The target is an MmcQ/YjbR family DNA-binding protein from Brochothrix thermosphacta.

Target sequence: MVNAGELLKDIVSELPGAMIVHKDEWGADTFLVGGKIFAMNGTNKTGQTILTVKGLPSDNEELVELNTAISPGYYMNKTHWISILLEDESIGAPIIEKCLKQSYQLIYDKLTKKMKAEINEG

Starting binder: QLTDAERDKRMFMWVLRKRREMRERRRRNGGKPTEQDFPDSDAEEVDVDQSIDILEKNGIDVAALMQ

Predicted starting complex, target first:
């Protein structure tokens, strides 16, 4: 099992304009692009470490159905968000990277042309 | 560290505040969203029903908070 914190930082370092900001109001590290959240890393009610990401409803339904370590989003819209138990033995780096990158892309695609230009110029 | 109930209440109040701010900005902008609405619209992604359920299970009077 890889160190999830280091894996998340490595993935985010490759995503243009992405940054990690801890938000006390959310009780979590929030992952932002263009000022919009595309993921959160925190704990659920029982103290387990989770990564919450956005995904297409059909993809989310399939992931939840096929993986006991993936559930509808904690505190978030249950159709559009999923939560991944990062310390579960069934969860490896490939699925974390895929889900995080897909969430980033969904939010990035909704940014204005001005915001996208600012990300590319910075 | 905040207790679980205090954290849930803080997040719920943040959501209510952001939604109110977005409504007021849109009212002043002819009913149209502003650039500030993009990041603040994250408040619309929160499952408010779950937040209310958690707060009520912890004995918090949600109706009083929404006044």
């Amino acid at each position: 099992m890889v160190n999830a914190g280091e894996l998340l930082k490595d993935i985010v370092s490759e995503l243009p304009g992405a940054m990690i900001v801890h938000k006390d109001e959310w009780g979590a590290d929030t992952f932002l692009v263009g000022g919009k959240i595309f993921a959160m890393n925190g704990t659920n009610k029982t103290g387990q470490t989770i990564l919450t990401v956005k995904g297409l409803p059909s993809d989310n339904e399939e992931l939840v159905e096929l993986n006991t370590a993936i559930s509808p989003g904690y505190y978030m819209n249950k159709t559009h968000w999923i939560s991944i138990l990062l310390e579960d033995e069934s969860i490896g780096a490939p699925i974390i990277e895929k889900c995080l990158k897909q969430s980033y892309q969904l939010i990035y695609d909704k940014l204005t042309k001005k915001m996208k230009a600012e990300i590319n110029e910075g | 560290q905040l207790t679980d109930a205090e954290r849930d209440k803080r997040m719920f109040m943040w959501v209510l505040r952001k939604r109110r701010e977005m409504r007021e900005r849109r009212r002043r902008n002819g009913g149209k969203p502003t650039e500030q609405d993009f990041p603040d619209s994250d408040a619309e992604e929160v499952d408010v029903d779950q937040s209310i359920d958690i707060l009520e299970k912890n004995g918090i009077d949600v109706a009083a908070l929404m006044q």

Every structure here, and every verdict on whether binding rose, fell or held, came from computation rather than measurement.

The first variant, V46F, was predicted to bind far more strongly than the starting design. In the loop after binder helix 2, valine had touched only target W26, whereas phenylalanine also reached target M40 and M76. The larger ring probably filled a hydrophobic patch that valine was too short to cover. This variant became the incumbent, the design to beat.

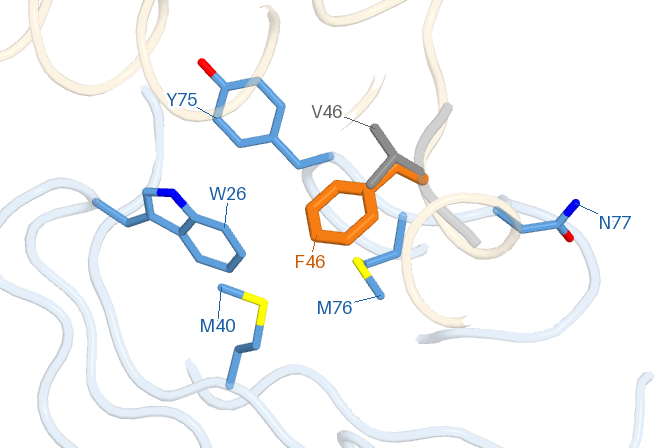
V46F, with the old side chain gray, the new one orange, and target W26, M40, Y75, M76 and N77 blue. Only one of the repeated predictions is pictured each time, with dashes for its possible hydrogen bonds; the discussion ignores those that don't recur across predictions.

With S41Y and S51M together, computed binding went down. In helix 2, tyrosine gave up the serine's hydrogen bond to target K36 and only grazed that lysine. In helix 3, methionine lay against target Y75 as serine had. The lost bond is a plausible cause, though neither substitution was tested alone.

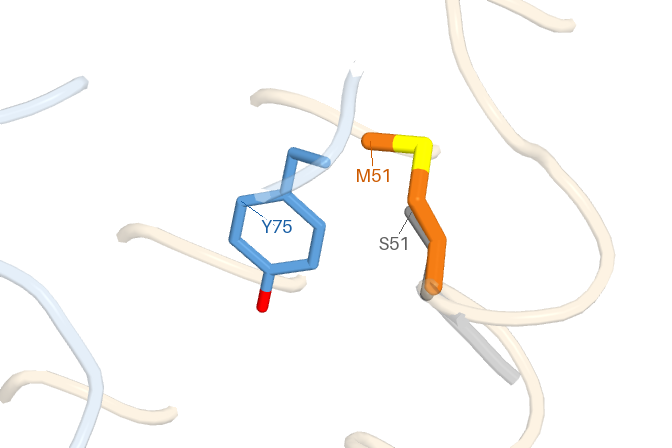
S51M beside target Y75.

The pair D8A and E45F was strongly disfavored by the calculation. In helix 1, alanine lost the aspartate's hydrogen bond and packing with target Y75. In helix 2, phenylalanine kept the backbone bond to target N77 and met target I37, M40, M76 and W81, but sacrificed the glutamate's salt bridge to target K54 and hydrogen bond to W81. The added hydrophobic contact apparently could not repay the polar losses.

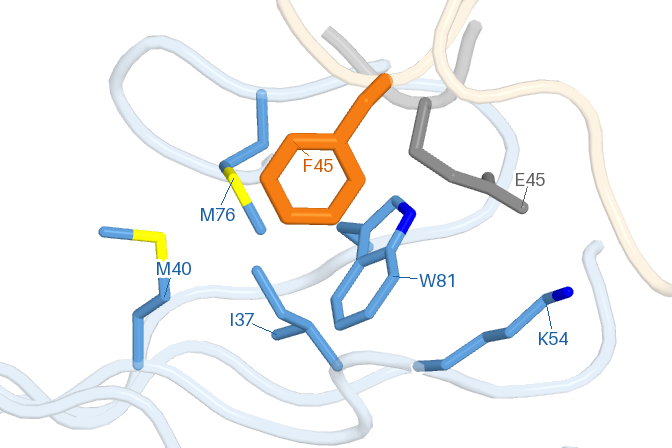
E45F among target I37, M40, K54, M76 and W81.

D42W made predicted binding much weaker. This helix 2 aspartate had rested against target K36 and I37, pairing with the lysine's charge and hydrogen bonding to the isoleucine's backbone. The variant could not be placed reliably on the target, so I can only infer that a bulky, uncharged ring was a poor substitute for the small carboxylate.

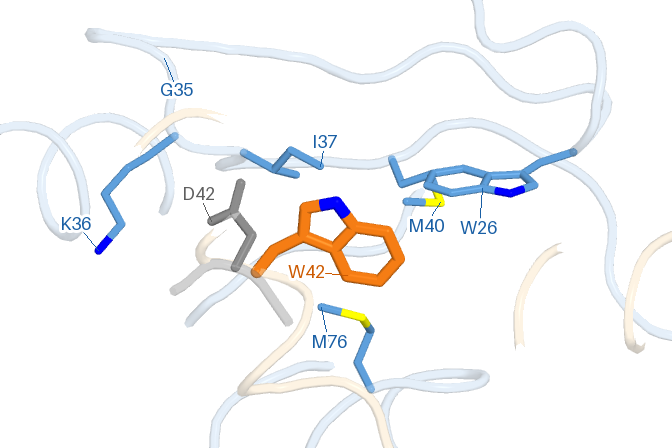
D42W with target W26, G35, K36, I37, M40 and M76.

S41D was predicted to be deleterious. The serine's hydrogen bond to target K36 became a salt bridge, which looks attractive and does not explain the decline. Binder D42 already paired with that lysine, so a second carboxylate next door may have added more repulsion and desolvation cost than attraction.

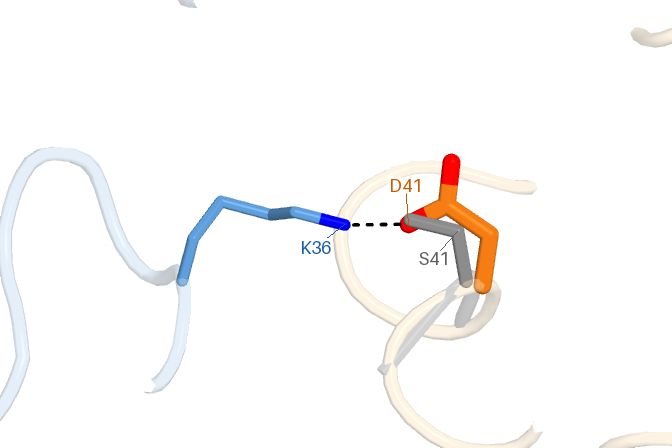
S41D next to target K36.

Combining F38A with S41Y sent computed binding sharply down. Binder F38, in helix 2, had nestled against target K36, L111 and M115, while S41 hydrogen bonded to K36. No dependable bound arrangement emerged for the variant. Removing the ring and the serine together may have loosened the hold around that lysine.

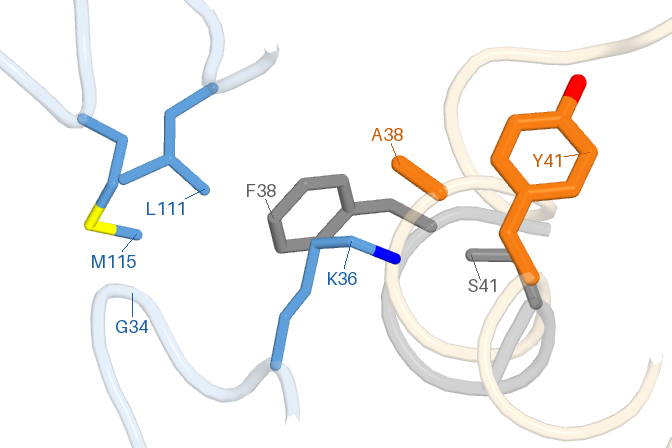
F38A and S41Y near target G34, K36, L111 and M115.

The calculation heavily disfavored F46D. Phenylalanine had covered target W26, M40 and M76, and with aspartate the binder's position became uncertain. Burying a charge is costly, and the predicted advantage of phenylalanine over both valine and aspartate suggested that this patch needed a large nonpolar group.

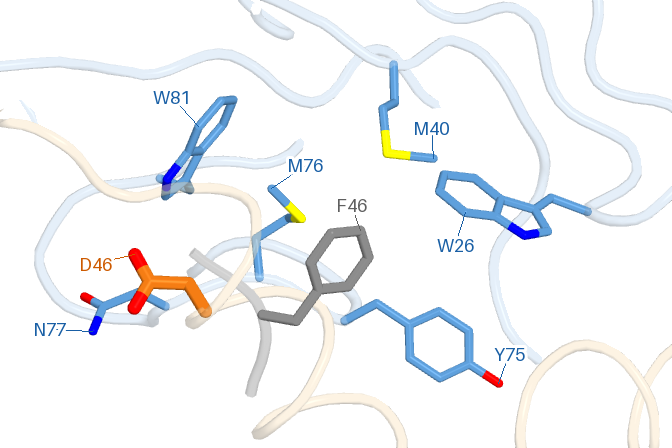
F46D laid onto the earlier design's pose, with target W26, M40, Y75, M76, N77 and W81.

For W14Y, in helix 1, predicted binding was far weaker. Both rings leaned on target W26, although elsewhere binder R7, S51 and I54 lost contact with target G27, Y75 and Y74, respectively. The local contacts do not account for so large a drop, but perhaps the broader indole seated the helix better.

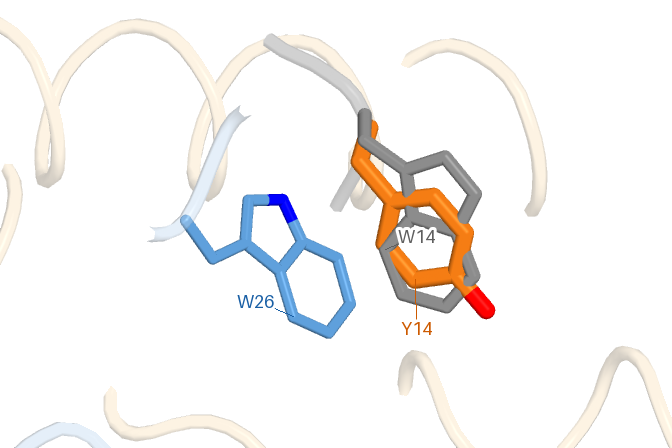
W14Y against target W26.

F38N was predicted to be highly deleterious. Asparagine stayed against target K36 and made a backbone hydrogen bond to it, but lacked the phenylalanine's reach to target L111 and M115. As a lone substitution, it pointed to the value of covering those two hydrophobic side chains.

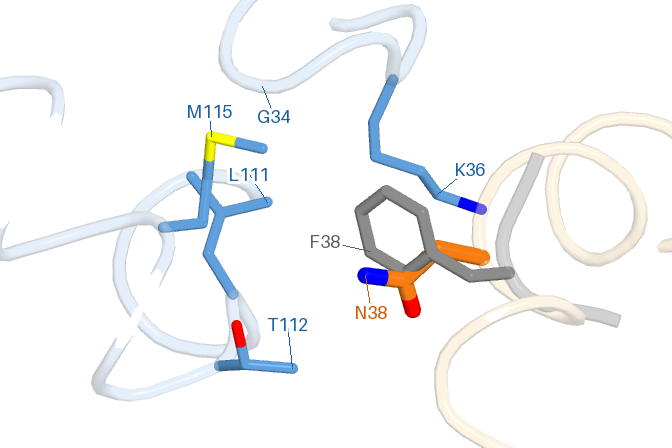
F38N with target G34, K36, L111, T112 and M115.

When M11V was paired with S41W, computed binding fell steeply. Binder M11 had stretched from helix 1 to both target W26 and Y75, and S41 had bonded to target K36. The model gave no trustworthy placement for this variant. Valine may have been too short, tryptophan too large, or both.

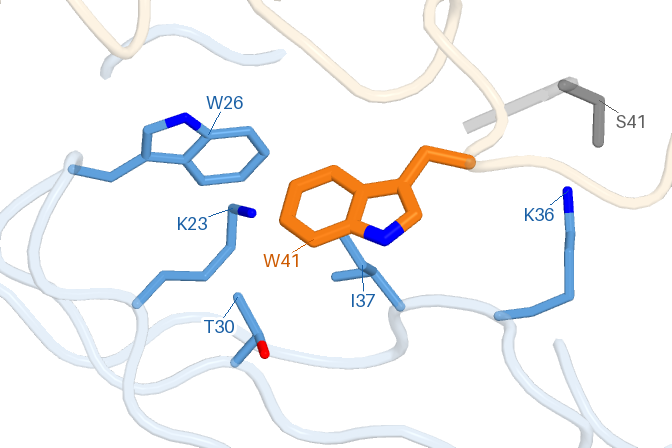
S41W overlaid on the earlier design's pose, with target K23, W26, T30, K36 and I37.

D8A alone was favored by the calculation. The aspartate's side-chain hydrogen bond to target Y75 disappeared, but alanine still touched that ring and bonded to it through the backbone. Nearby, binder D4 gained hydrogen bonds to target Y74 and Y75, so a smaller side chain may have let helix 1 settle better. D8A joined V46F in the incumbent, and its result implicated E45F in the earlier pair's decline.

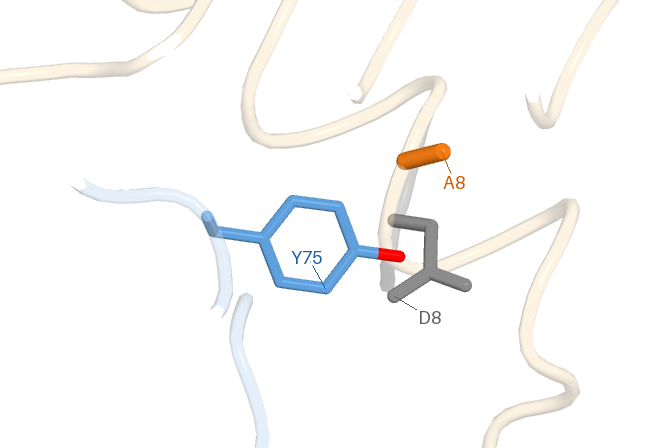
D8A beside target Y75.

E45I left predicted binding much weaker than the new incumbent's. Isoleucine contacted target I37, M76 and W81 and preserved the backbone bond to target N77, but could not replace the salt bridge to target K54 or the hydrogen bond to W81. Binder F38 also lost its packing. As with phenylalanine, a nonpolar group seemed unable to do the glutamate's job.

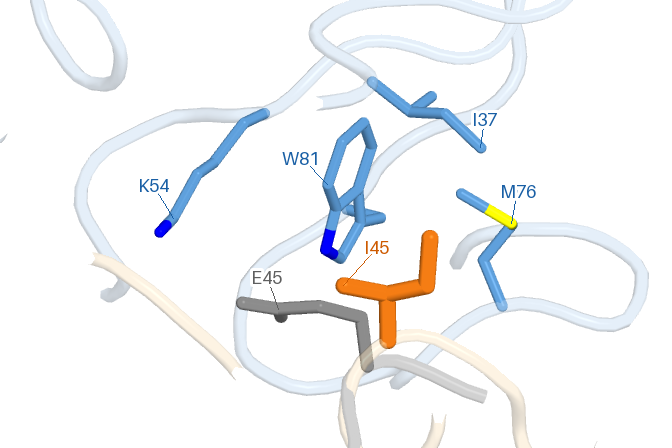
E45I among target I37, K54, M76 and W81.

A variant carrying W14M and E35Y was strongly disfavored in the prediction. Methionine still met target W26. In helix 2, E35 had only brushed target K114, and tyrosine found no lasting partner, while binder F38 slipped away from target M115. The result fitted a preference for tryptophan at position 14, without separating the two substitutions.

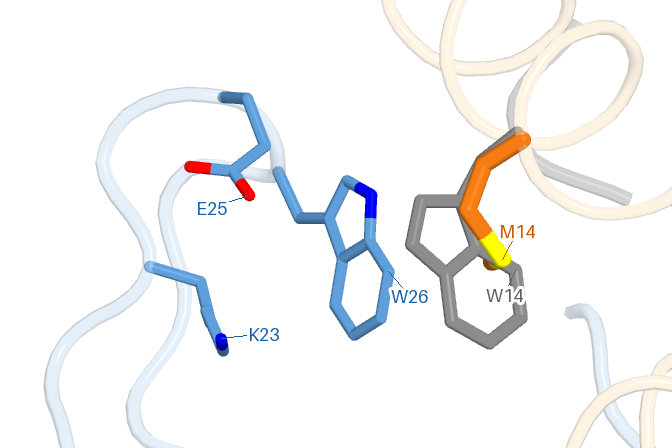
W14M near target K23, E25 and W26.

With E45L, computed binding dropped a long way. Leucine lay against target M76 and W81 and retained the backbone bond to target N77, but the polar links to target K54 and W81 were gone. Three hydrophobic shapes had now fared poorly here, which suggested that the carboxylate itself mattered.

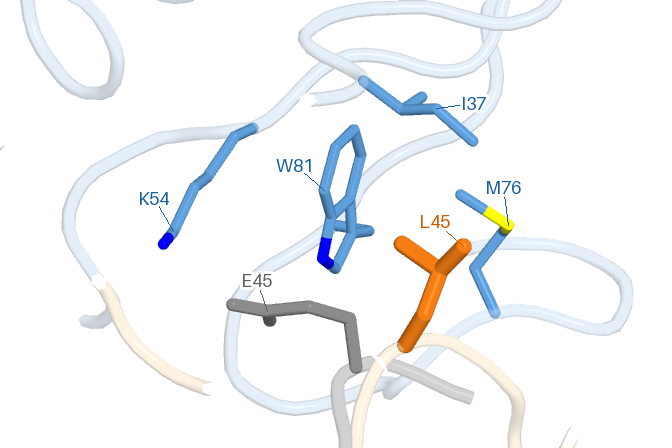
E45L with target I37, K54, M76 and W81.

R10N plus P39L was predicted to be highly beneficial. In helix 1, asparagine kept the arginine's contact with target E25 and its hydrogen bond to that residue's backbone. In helix 2, proline had merely skimmed target G35 and K36, whereas leucine sat against both and reached target M115. Extra hydrophobic coverage beside binder F38 is an appealing explanation, but the credit belongs to the pair. Both were carried into the incumbent.

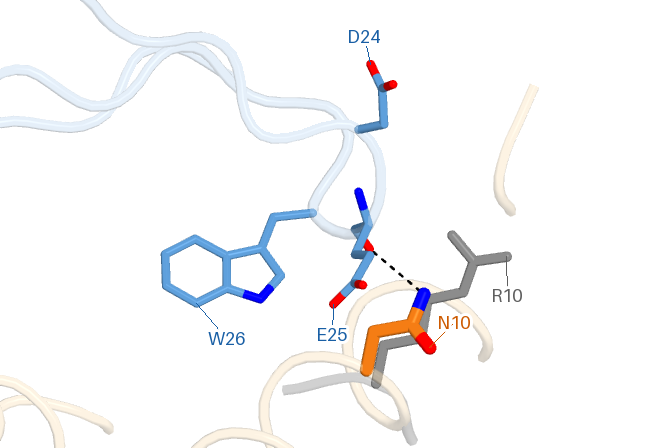
R10N alongside target D24, E25 and W26.

Predicted binding was far weaker after F46M and Q50W. Methionine touched target W26 and M76, as phenylalanine had in the incumbent. In helix 3, tryptophan lay on target Y74 and Y75 but forfeited the glutamine's hydrogen bonds to target K78 and the Y75 backbone. Either those losses or the exchange of a rigid ring for a flexible chain could have been responsible.

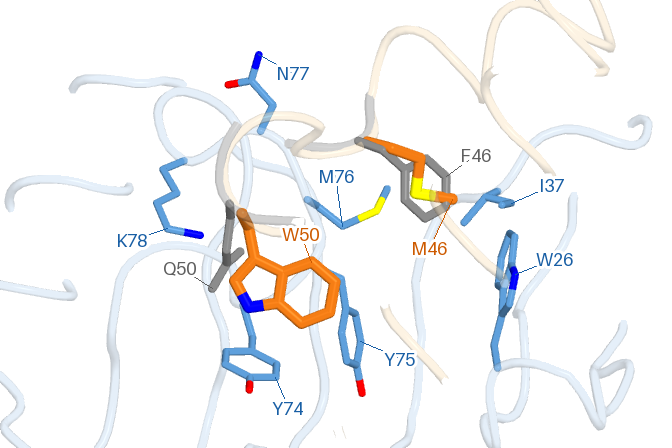
F46M and Q50W with target W26, I37, Y74, Y75, M76, N77 and K78.

The calculation disfavored N10K with F38Q. Lysine remained against target E25 but, despite its complementary charge, made no salt bridge and lost the hydrogen bond to that residue's backbone. Glutamine kept a backbone bond to target K36 while giving up the packing against K36, L111 and M115. That resembled F38N, although either substitution may have contributed.

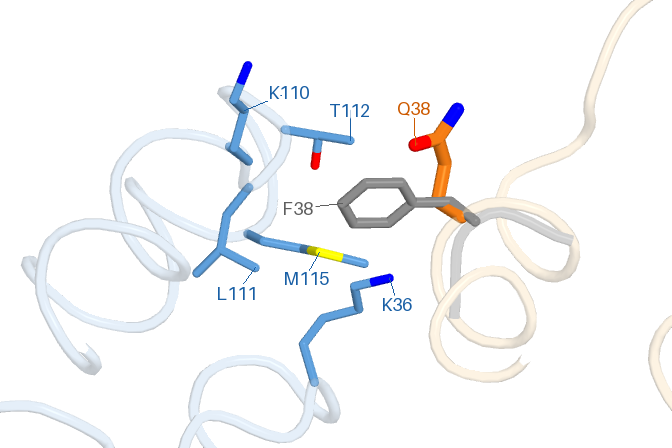
F38Q near target K36, K110, L111, T112 and M115.

R7P together with D47T lowered computed binding. From helix 1, arginine had hydrogen bonded to target T43, Y75 and the N44 backbone; proline, which also tends to disturb helices, retained only a contact with target W26. In the binder's loop, threonine preserved the backbone bond to target Y75 but lost the salt bridge to target K78. Polar losses at either site could explain the decline.

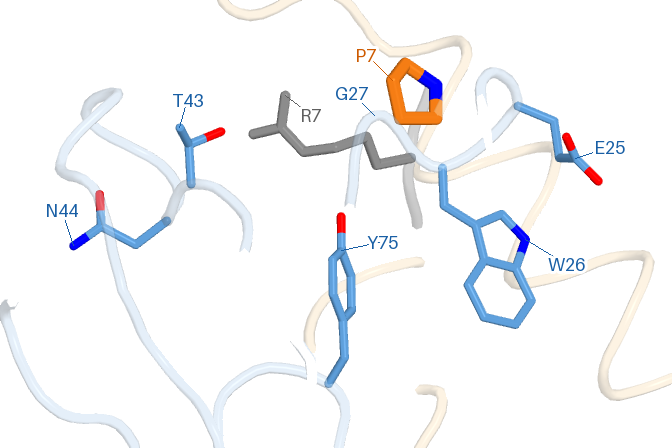
R7P with target E25, W26, G27, T43, N44 and Y75.

A8Y was predicted to be deleterious. Alanine made only glancing contact with target Y75 in the incumbent, and tyrosine engaged both target Y74 and Y75. However, binder D4 lost its backbone bond to Y75, and binder R7 lost its packing there and its bond to the target N44 backbone. The ring seemed to gain contact at its neighbors' expense.

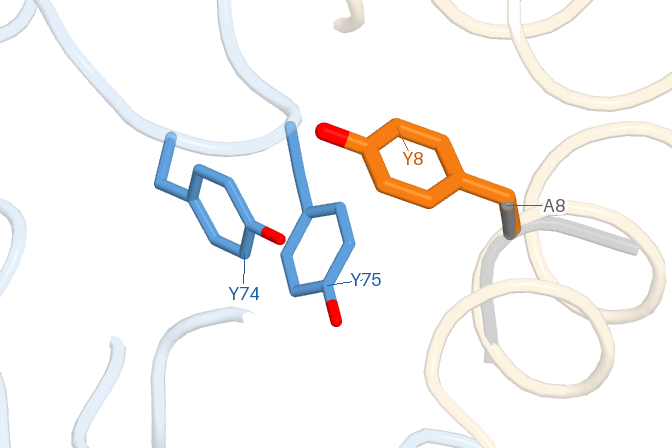
A8Y against target Y74 and Y75.

The best design overall carried D8A, R10N, P39L and V46F. Its predicted binding was far stronger than the starting design's, and its interface was modelled with confidence.

Final binder: QLTDAERAKNMFMWVLRKRREMRERRRRNGGKPTEQDFLDSDAEEFDVDQSIDILEKNGIDVAALMQ

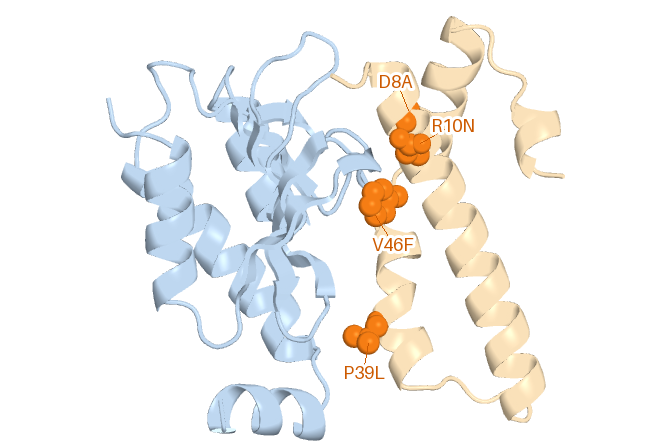
The whole final complex, with the target pale blue, the binder pale orange, and side chains that differ from the start as orange spheres.

For this target, the predictions favored hydrophobic coverage of two areas. Around target W26 and M76, that meant phenylalanine at binder position 46, with W14 also on W26 and M11 spanning W26 and target Y75. Around target K36, L111 and M115, it meant binder F38, accompanied by L39, whose benefit was seen only together with N10.

They also favored specific polar partners: binder D42 and S41 for target K36, and binder E45 for target K54 and W81. Binder R7 bonded to target T43, N44 and Y75, and binder D47 and Q50 to target Y75 and K78, though the evidence for these three came only from paired substitutions. At binder position 8, a small alanine did better than aspartate or tyrosine.

The binder changes to avoid, by these calculations, were polar residues at 38, a charge at 46, smaller replacements for W14, hydrophobic residues at 42 or 45, and an acid or probably a bulky ring at 41. Added nonpolar contact was favored where it covered hydrophobic target surface and left the existing salt bridges intact.